The surface covered by this nanobody lay mainly on two helical stretches of a CARD domain-containing protein from the limpet Patella caerulea, where exposed hydrophobic side chains sat among charged and polar ones. All structures and effects on binding described here came from calculation, with none measured in the laboratory.

Target sequence: MAQNRMSQSDYERIRTNYLYLIENLQAKNITGHLFQYGVIDHDDLEEINLREENKGRKAGVEILITKLRWCAGDSFNLFIKSLEEKGYHEVAQILKVSQYCLNIGYY

Starting nanobody: EVQLVESGGGLVQTGGSLRLSCTASGSVSNFLLLGWYRQVPGTQYELVAGITRNGKPIYEDSVKGRFTISRDNAKNTLYLQMNSLKPEDTGMYYCAGVEKGADSMSWGQGTQVTVSS

In silico complex, binder last:
Amino acid sequence: MAQNRMSQSDYERIRTNYLYLIENLQAKNITGHLFQYGVIDHDDLEEINLREENKGRKAGVEILITKLRWCAGDSFNLFIKSLEEKGYHEVAQILKVSQYCLNIGYY
Amino acid sequence: EVQLVESGGGLVQTGGSLRLSCTASGSVSNFLLLGWYRQVPGTQYELVAGITRNGKPIYEDSVKGRFTISRDNAKNTLYLQMNSLKPEDTGMYYCAGVEKGADSMSWGQGTQVTVSS
């Protein structure tokens, strides 16, 4: 199932900014947009929102980031769009411009 | 395009201290996020500590209480005070950040930190 996840380059932008996202994002503010755009399904939306409710804001962001790895297609761009539409303009800017020197993993 | 220049890395024994400096060619207050990224050879970059535009510090859990990030706007310099160093803190430390309105991240050339047991 190699095609059922976010591209490595797109996910690296999220992973490298993990700590920033944990500190600056509330996942439940964007799960509705992510569901509407088909990035996550209804079970994902419920799990993220309940995790935030039961374990706090940071736990909600942790589970969101984990699920985004398994979101294929145009999911990164739709995540950015969701952030912008919910007023997370600085978060969206940081993710859009992030660039990494990837270590080439052959082994 | 702002240039970032790191200094202060080196070889230190476990329990030692280092202070990293990052001098910017422009205003450090224009960054949405400015911080220190670490890379161990063969691994990916990780944010160790950062400062948001509003001056809020962010730390990786493993360095909280040992590292202190600070910013001197008058000197356009970002600092990382690294105390109680451990071998797992070893890596290349890059000063990097996102200026407001920029098309890409600004990256320094890096400074090596090596912590021996």
């Amino acid at each position: 199932m190699a095609q059922n996840r976010m591209s490595q380059s797109d996910y690296e932008r999220i992973r490298t900014n993990y700590l920033y996202l944990i500190e600056n994002l509330q996942a439940k503010n964007i799960t509705g947009h992510l569901f509407q755009y088909g990035v996550i399904d209804h079970d994902d939306l419920e799990e993220i929102n309940l995790r935030e409710e039961n374990k706090g804001r940071k736990a909600g962001v942790e589970i969101l980031i984990t699920k985004l790895r398994w979101c294929a297609g145009d999911s990164f761009n739709l995540f950015i769009k969701s952030l912008e539409e919910k007023g997370y303009h600085e978060v969206a800017q940081i993710l859009k411009v992030s660039q990494y020197c990837l270590n080439i993993g052959y082994y | 395009e702002v240039q970032l220049v790191e200094s202060g890395g080196g070889l230190v024994q476990t329990g030692g201290s280092l202070r990293l400096s990052c001098t910017a060619s422009g205003s450090v207050s224009n960054f949405l996020l400015l911080g220190w990224y670490r890379q161990v050879p063969g691994t990916q970059y990780e944010l160790v500590a950062g400062i948001t535009r509003n001056g809020k510090p962010i730390y990786e859990d493993s360095v909280k209480g040992r590292f202190t990030i600070s910013r001197d706007n008058a000197k356009n310099t970002l600092y990382l005070q690294m105390n109680s160093l451990k071998p797992e803190d070893t890596g290349m430390y890059y000063c990097a950040g996102v200026e407001k309105g920029a098309d890409s991240m600004s990256w320094g050339q890096g400074t090596q930190v090596t912590v021996s047991s």

Residues were numbered consecutively along each chain, without an antibody numbering scheme. One stretch of the target presented Leu19, Tyr20 and Glu23, chiefly to the binder's CDR2, while its Glu12 and Arg15 met the framework residues Gln44 and Tyr45. The other presented Glu90, Gln93, Ile94 and Val97, chiefly to CDR1 and CDR3. Each design was made from, and compared with, the best sequence so far, called the parent sequence.

The first design had tyrosine in place of Leu33, a CDR1 residue resting against the target's Tyr20, and asparagine in place of Ser104, a CDR3 residue that grazed the target's Val97. It was predicted to bind far more weakly, and no reliable pose emerged. A bulky ring may have crowded Tyr20, although the two mutations were not separated.

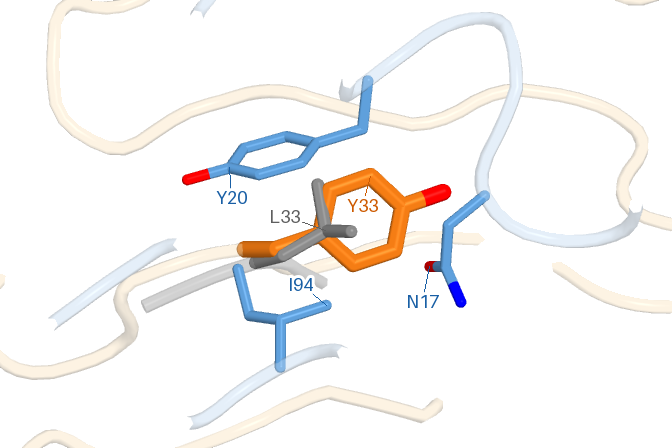
Tyrosine in place of Leu33 near the target's Asn17, Tyr20 and Ile94, with the old side chain gray, the new one orange and target residues blue. These views use one predicted model apiece and draw its polar contacts as dashes; some don't hold up in repeat predictions, and the text doesn't count them.

Next came isoleucine in place of Met105, which lay against the target's Val97 from CDR3. Predicted binding was essentially unchanged, and the parent sequence stayed. Isoleucine packed against the target's Val97 and Ser98, while the binder's Gln44 lost its packing on Glu12. One hydrophobic side chain apparently served as well as the other.

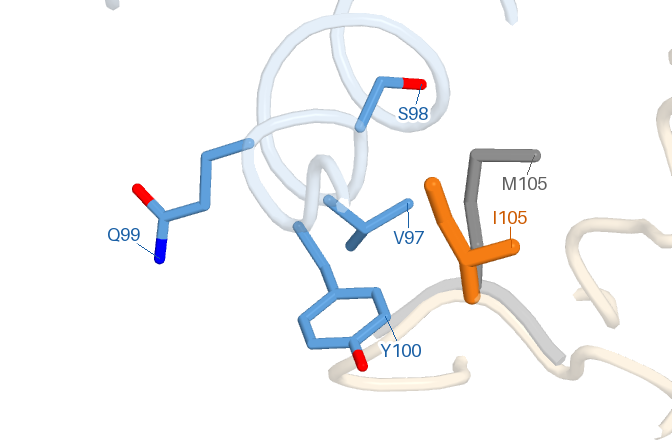
Isoleucine in place of Met105 beside target residues Val97 to Tyr100.

Serine in place of Leu32 altered a CDR1 side chain that nestled against the target's Glu90, Gln93 and Ile94. Predicted affinity fell, and the complex could not be modelled with confidence. Leucine can cover both an isoleucine and the nonpolar stems of glutamate and glutamine, and serine was probably too small and polar to do so.

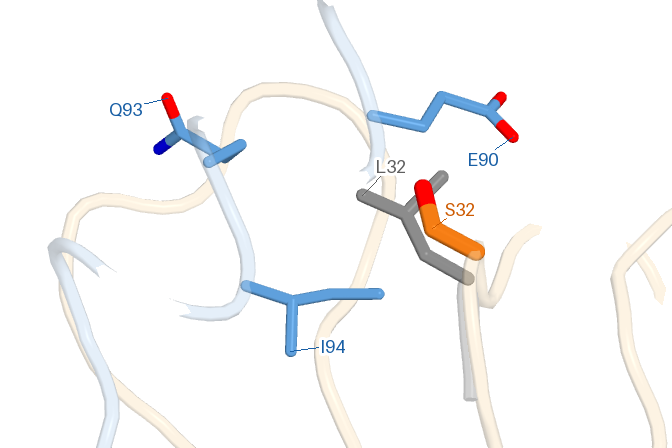
Serine in place of Leu32, with the target's Glu90, Gln93 and Ile94.

Another design put tyrosine in place of Val98, the CDR3 residue seated on the target's Ile94 and Val97. It ranked far lower and had no dependable pose. Valine made a compact match for these two aliphatic side chains, and the much larger ring likely lacked room.

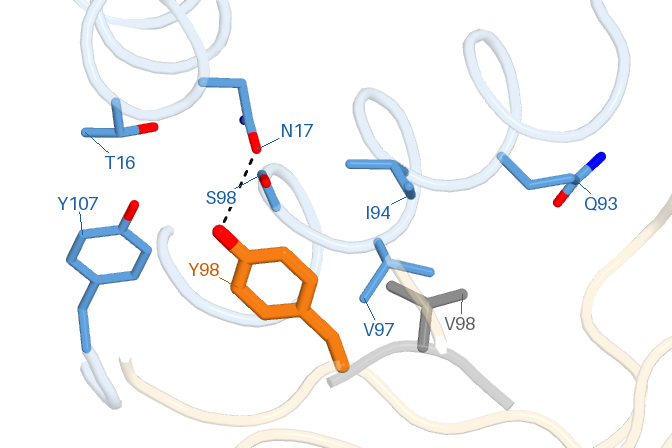
Tyrosine in place of Val98 amid target residues including Asn17, Ile94 and Val97.

Tyrosine in place of Arg53 was combined with proline in place of Ala102. The CDR2 arginine had formed a salt bridge with the target's Glu90, and the CDR3 alanine had hydrogen bonded through its backbone to Gln93. The design came out far behind in the prediction, with its placement uncertain. Proline restricts the backbone and has no amide hydrogen, while tyrosine brings a rigid, uncharged ring, so either could have been responsible.

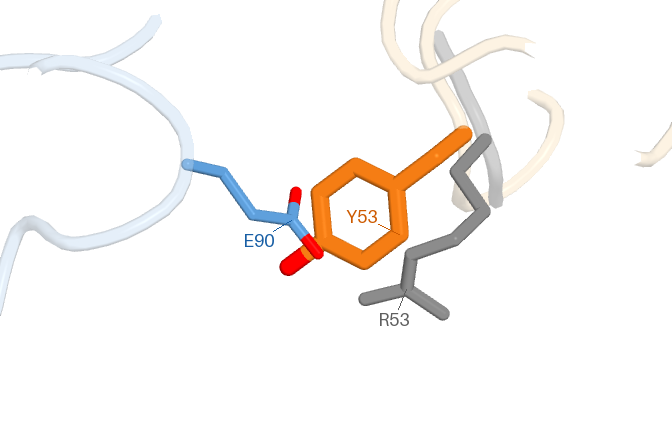
Tyrosine in place of Arg53 near the target's Glu90, with the variant overlaid on the parent's pose.

Tyrosine in place of Val98 returned alongside threonine in place of Met105, changing both CDR3 residues that packed on the target's Val97. Predicted binding was much weaker, again without a trustworthy pose. The tyrosine alone had already caused a large drop, so little could be learned about threonine.

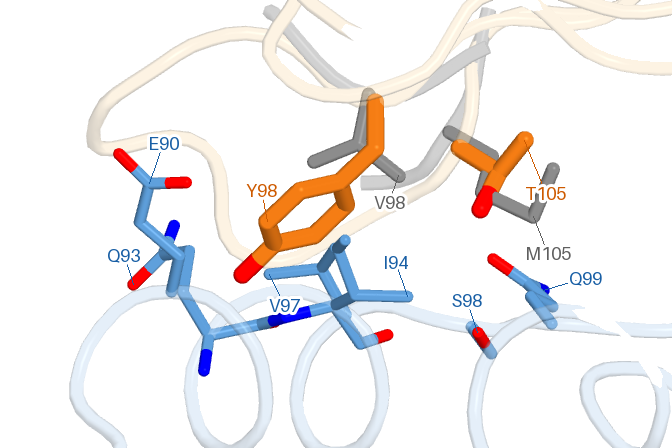
Tyrosine in place of Val98 and threonine in place of Met105, superimposed on the parent's pose near the target's Ile94, Val97 and Ser98.

The following design carried threonine in place of Lys56, the CDR2 salt-bridge partner of the target's Glu23, and arginine in place of Ser104, at the fringe of Val97. It ranked level with the parent sequence and was not kept. Threonine made no lasting contact, arginine only brushed Val97, and the binder's Gln44 lost its packing on Glu12 and its hydrogen bond to Arg15. The lysine's salt bridge seemed dispensable, unless the arginine somehow compensated.

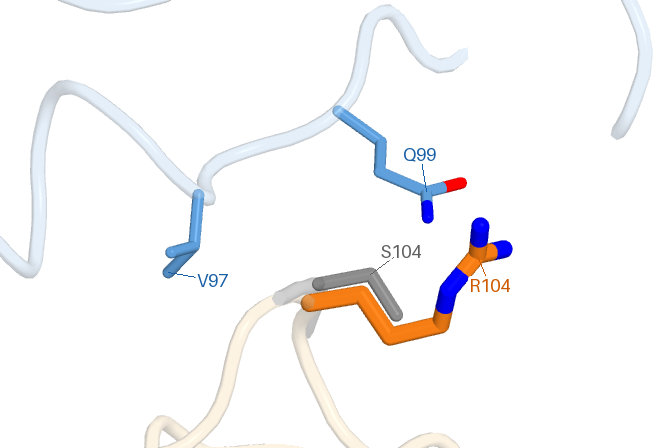
Arginine in place of Ser104, with the target's Val97 and Gln99.

Glutamine in place of Met105 put a polar amide where the binder had packed against the target's Val97. This design was predicted to bind more tightly and became the parent sequence. Glutamine lay against the target's Ser98 and hydrogen bonded to the backbone of Gln99, although the binder's Gln44 no longer packed on Glu12. Similar in reach to methionine, it probably gained by engaging backbone in the loop beyond the helix, as neither methionine nor isoleucine could.

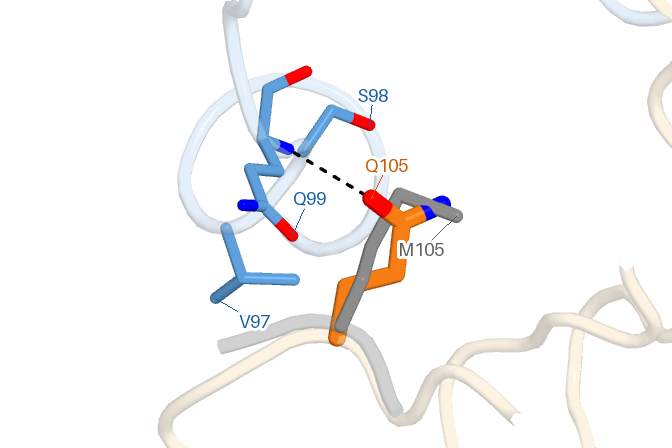
Glutamine in place of Met105 beside the target's Val97, Ser98 and Gln99.

Glutamine in place of Leu33 and serine in place of Thr52, in CDR2, then changed two residues that leaned on the target's Tyr20. Predicted affinity fell steeply. Gln33 touched Tyr20 and Ile94, and the framework's Trp107 reached the target's Ile104, but Ser52 had no persistent contact. A more polar residue at 33 and a missing methyl group at 52 may both have left the aromatic ring poorly covered.

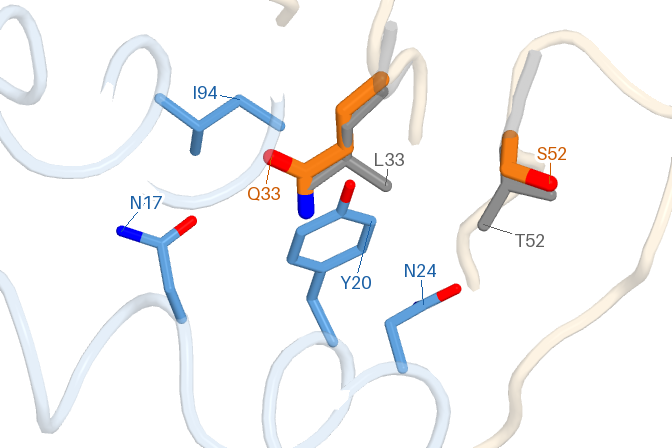
Glutamine in place of Leu33 and serine in place of Thr52, with the target's Asn17, Tyr20, Asn24 and Ile94.

Threonine in place of Leu32 was paired with valine in place of Ile58. The leucine had covered the target's Glu90, Gln93 and Ile94, and the CDR2 isoleucine had spanned Leu19, Tyr20 and Glu23. The design ranked far lower and yielded no convincing complex. Both side chains had shrunk, plausibly loosening the packing on both helical stretches, though the share of each was unknown.

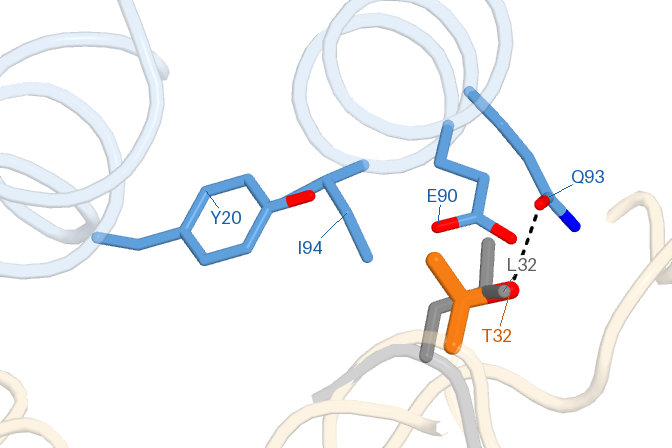
Threonine in place of Leu32 near the target's Tyr20, Glu90, Gln93 and Ile94.

Valine in place of Leu33, against the target's Tyr20, came with glutamate in place of Gln105, which touched Ser98 and bonded to the Gln99 backbone. Predicted binding was far weaker, and the pose was unresolved. Valine has less reach than leucine, and charged glutamate cannot donate a hydrogen bond as an amide can. Either difference might have accounted for the loss.

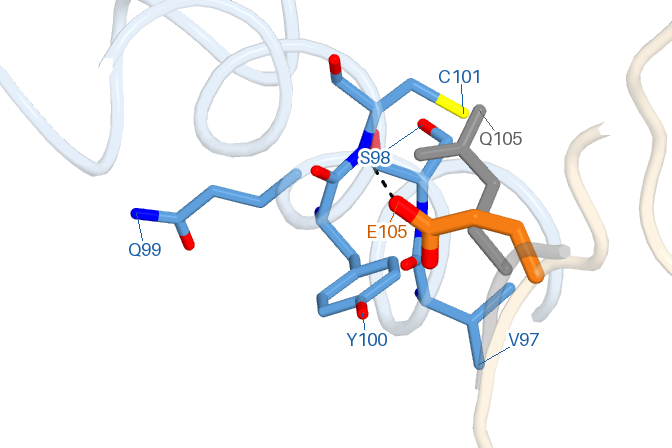
Glutamate in place of Gln105 alongside target residues Val97 to Cys101.

A further design had leucine in place of Ile58, over the target's Leu19, Tyr20 and Glu23, and proline in place of Gly101, whose CDR3 backbone hydrogen bonded to Gln93 in this parent sequence. It came out well behind in the prediction, lacking a settled pose. Proline may have distorted the loop, but leucine's different branching could also have spoiled the fit.

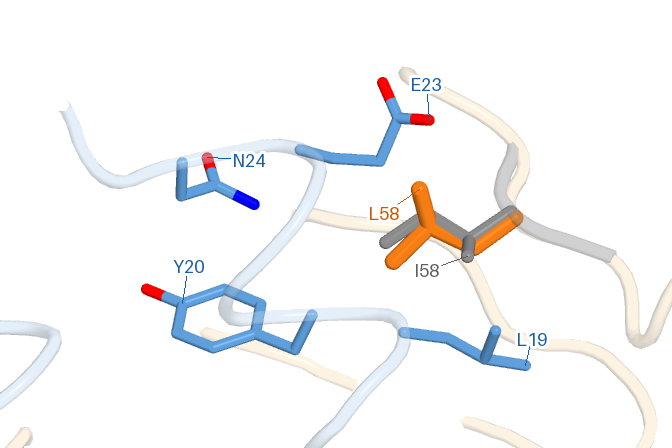
Leucine in place of Ile58 near the target's Leu19, Tyr20, Glu23 and Asn24, with the variant laid onto the parent's pose.

Valine in place of Thr52 exchanged a hydroxyl for a methyl group where the binder touched the target's Tyr20. Predicted affinity held steady, and the parent sequence was retained. Valine packed against the same ring, suggesting that the branched shape common to both residues mattered more than the hydroxyl.

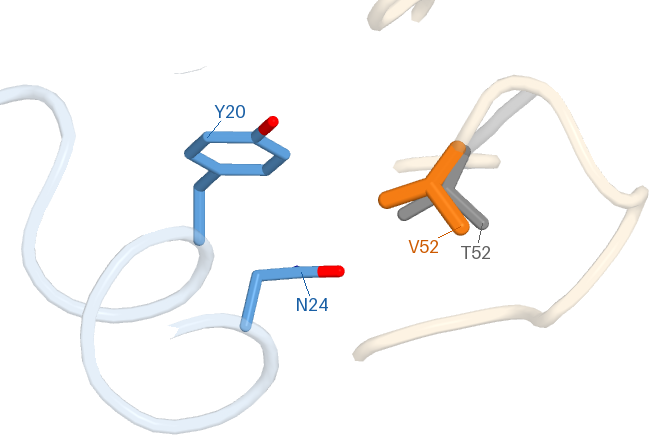
Valine in place of Thr52, with the target's Tyr20 and Asn24.

Arginine in place of Gly101 and arginine in place of Ser104 altered CDR3 at its backbone bond to the target's Gln93 and its glancing contact with Val97. The design was predicted to bind much more weakly and could not be placed reliably. Since Arg104 had been tolerated in another pairing, suspicion fell on position 101, where the loop may have needed glycine's smallness or flexibility.

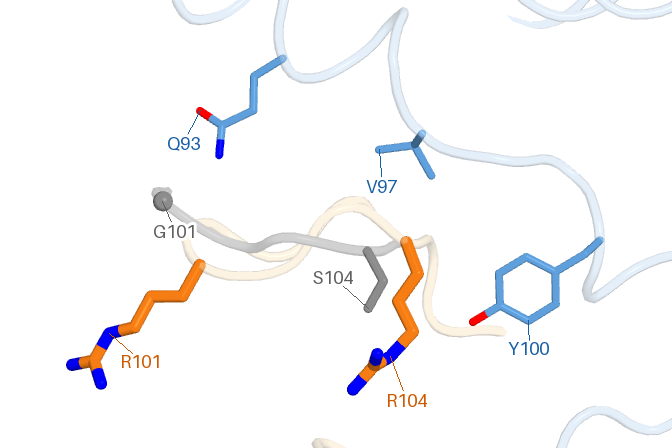
Arginine in place of both Gly101 and Ser104, near the target's Gln93, Val97 and Tyr100.

Tyrosine in place of Ser104 put a large ring at a position that only skimmed the target's Val97. The design ranked about the same and was not carried forward. Tyrosine also made little contact, although the binder's Gln105 now packed against Val97. Position 104 appeared to face mostly away from the target.

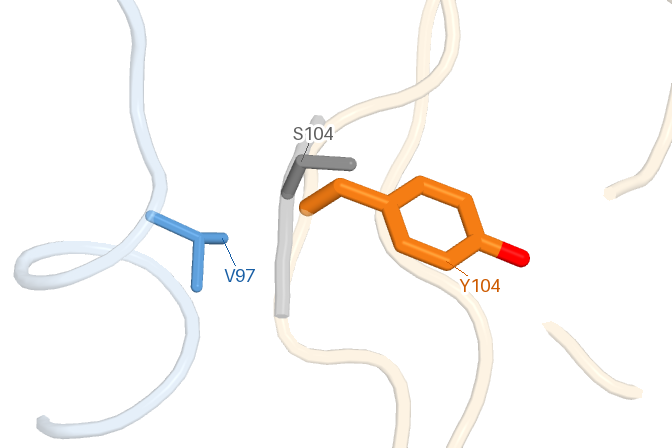
Tyrosine in place of Ser104 near the target's Val97.

Threonine in place of Ser104 added just a methyl group at the same margin of the target's Val97. Predicted binding scarcely moved, leaving the parent sequence as it was. The contact remained slight, as expected of an exposed position indifferent to size.

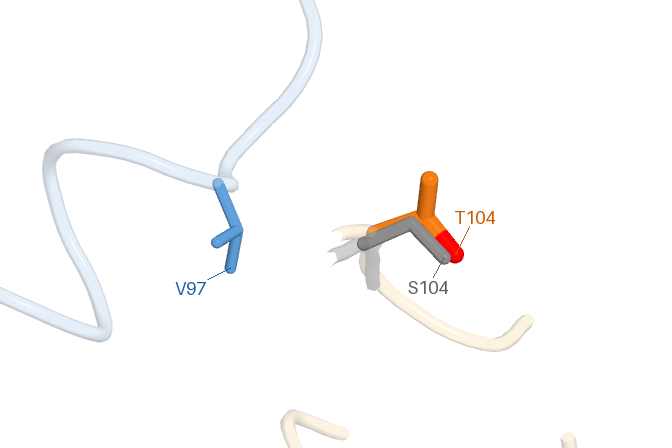
Threonine in place of Ser104 near the target's Val97.

Serine in place of Arg53, the salt-bridge partner of the target's Glu90, was combined with tyrosine in place of Ser104, on the edge of Val97. Predicted affinity rose, and both mutations passed into the parent sequence. Ser53 hydrogen bonded to Glu90, while Tyr104 stayed peripheral. Elsewhere the binder's Leu33 gained packing on Ile94, and in its framework Tyr37 hydrogen bonded to Asn17 and Leu47 formed a backbone-to-backbone bond with Thr16. As Tyr104 alone had been neutral, serine was the likelier cause, though it was never tried separately. Its short side chain may have let the binder settle closer while still engaging the glutamate.

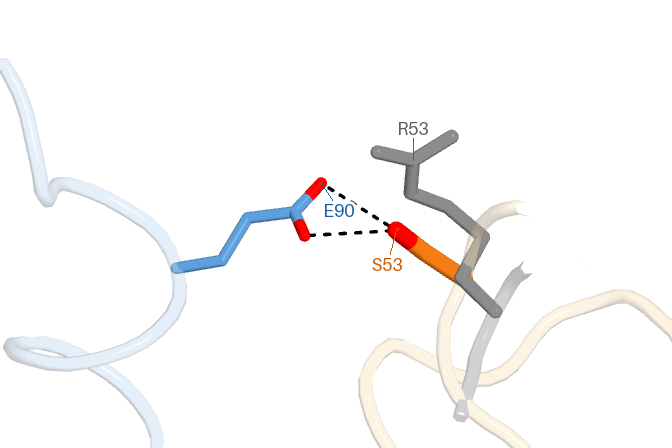
Serine in place of Arg53 beside the target's Glu90.

Arginine in place of Lys56 followed, at a position that by now hardly reached the target's Glu23. The prediction showed no clear difference, and the mutation was not retained. Arginine found no stable partner, so a longer cationic side chain was evidently not sufficient by itself.

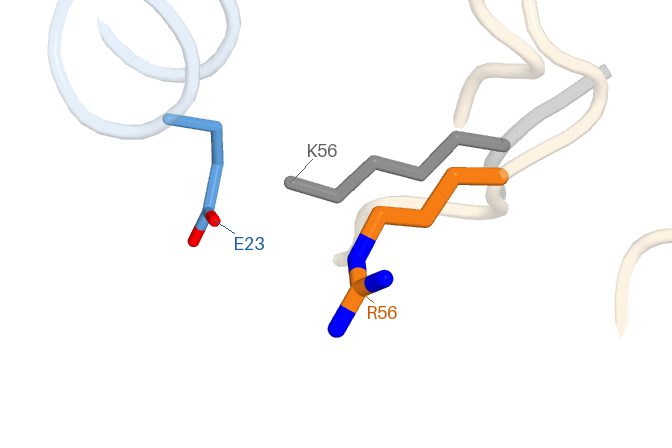
Arginine in place of Lys56 near the target's Glu23.

Valine in place of Thr52, on the target's Tyr20, was then joined with arginine in place of Lys56, at the margin of Glu23. This design came out ahead in the prediction, and both mutations were kept. Valine preserved the packing on Tyr20, while arginine formed a salt bridge with Glu23 and hydrogen bonds to its backbone and to Asn24. Each mutation had been neutral alone, valine in an earlier parent sequence, so they may have acted together. A guanidinium group can serve several acceptors at once, but the contacts did not explain why it did so only with valine present.

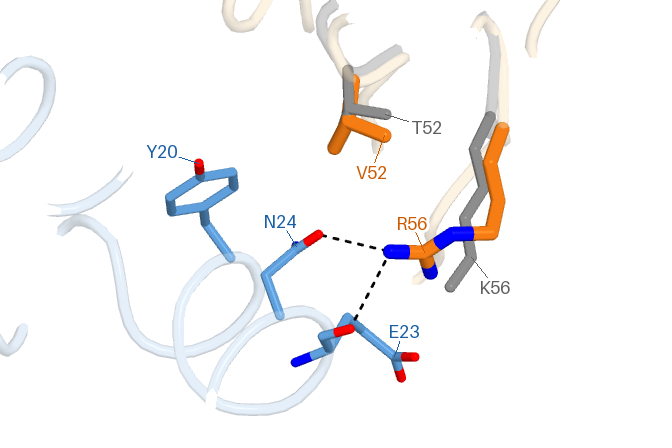
Valine in place of Thr52 and arginine in place of Lys56, with the target's Tyr20, Glu23 and Asn24.

That design was the best overall. It differed from the starting nanobody by Val52, Ser53, Arg56, Tyr104 and Gln105, and was predicted to bind far more tightly, with a confidently modelled interface.

Final nanobody: EVQLVESGGGLVQTGGSLRLSCTASGSVSNFLLLGWYRQVPGTQYELVAGIVSNGRPIYEDSVKGRFTISRDNAKNTLYLQMNSLKPEDTGMYYCAGVEKGADYQSWGQGTQVTVSS

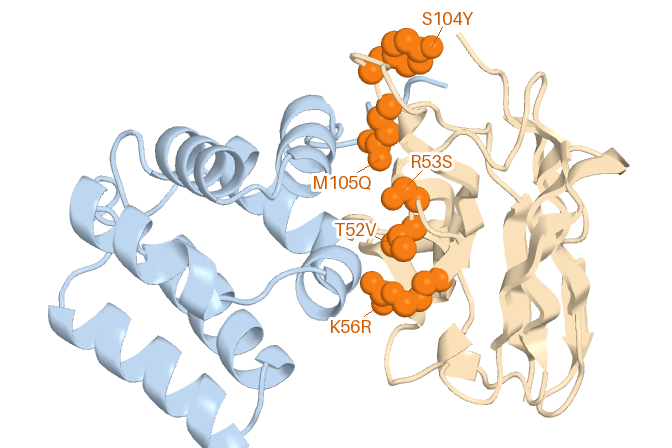
The whole final complex, with the target pale blue, the binder pale orange and the side chains that differ from the start as orange spheres.

The predictions favored a binder that covered the target's Leu19, Tyr20, Ile94 and Val97 with closely fitted aliphatic side chains: leucine at 32 and 33, valine at 52 and 98, and isoleucine at 58. Around this core they favored polar groups of suitable reach, with serine at 53 for Glu90, arginine at 56 for Glu23 and Asn24 when accompanied by Val52, and glutamine at 105 for the Gln99 backbone. The framework completed the modelled interface, its Tyr37, Tyr45 and Leu47 bonding to the target's Arg15 to Asn17 segment and its Trp107 meeting Gln99. Position 104 accepted varied side chains, and the starting salt bridges did not appear essential.

The clearest things to avoid were a small polar residue at 32 and a bulky ring at 98. The predictions also went against replacing Leu33, Ile58 or Gly101, against serine at 52, tyrosine at 53, proline at 102 and glutamate at 105, although each of those warnings rested on designs that carried a second mutation.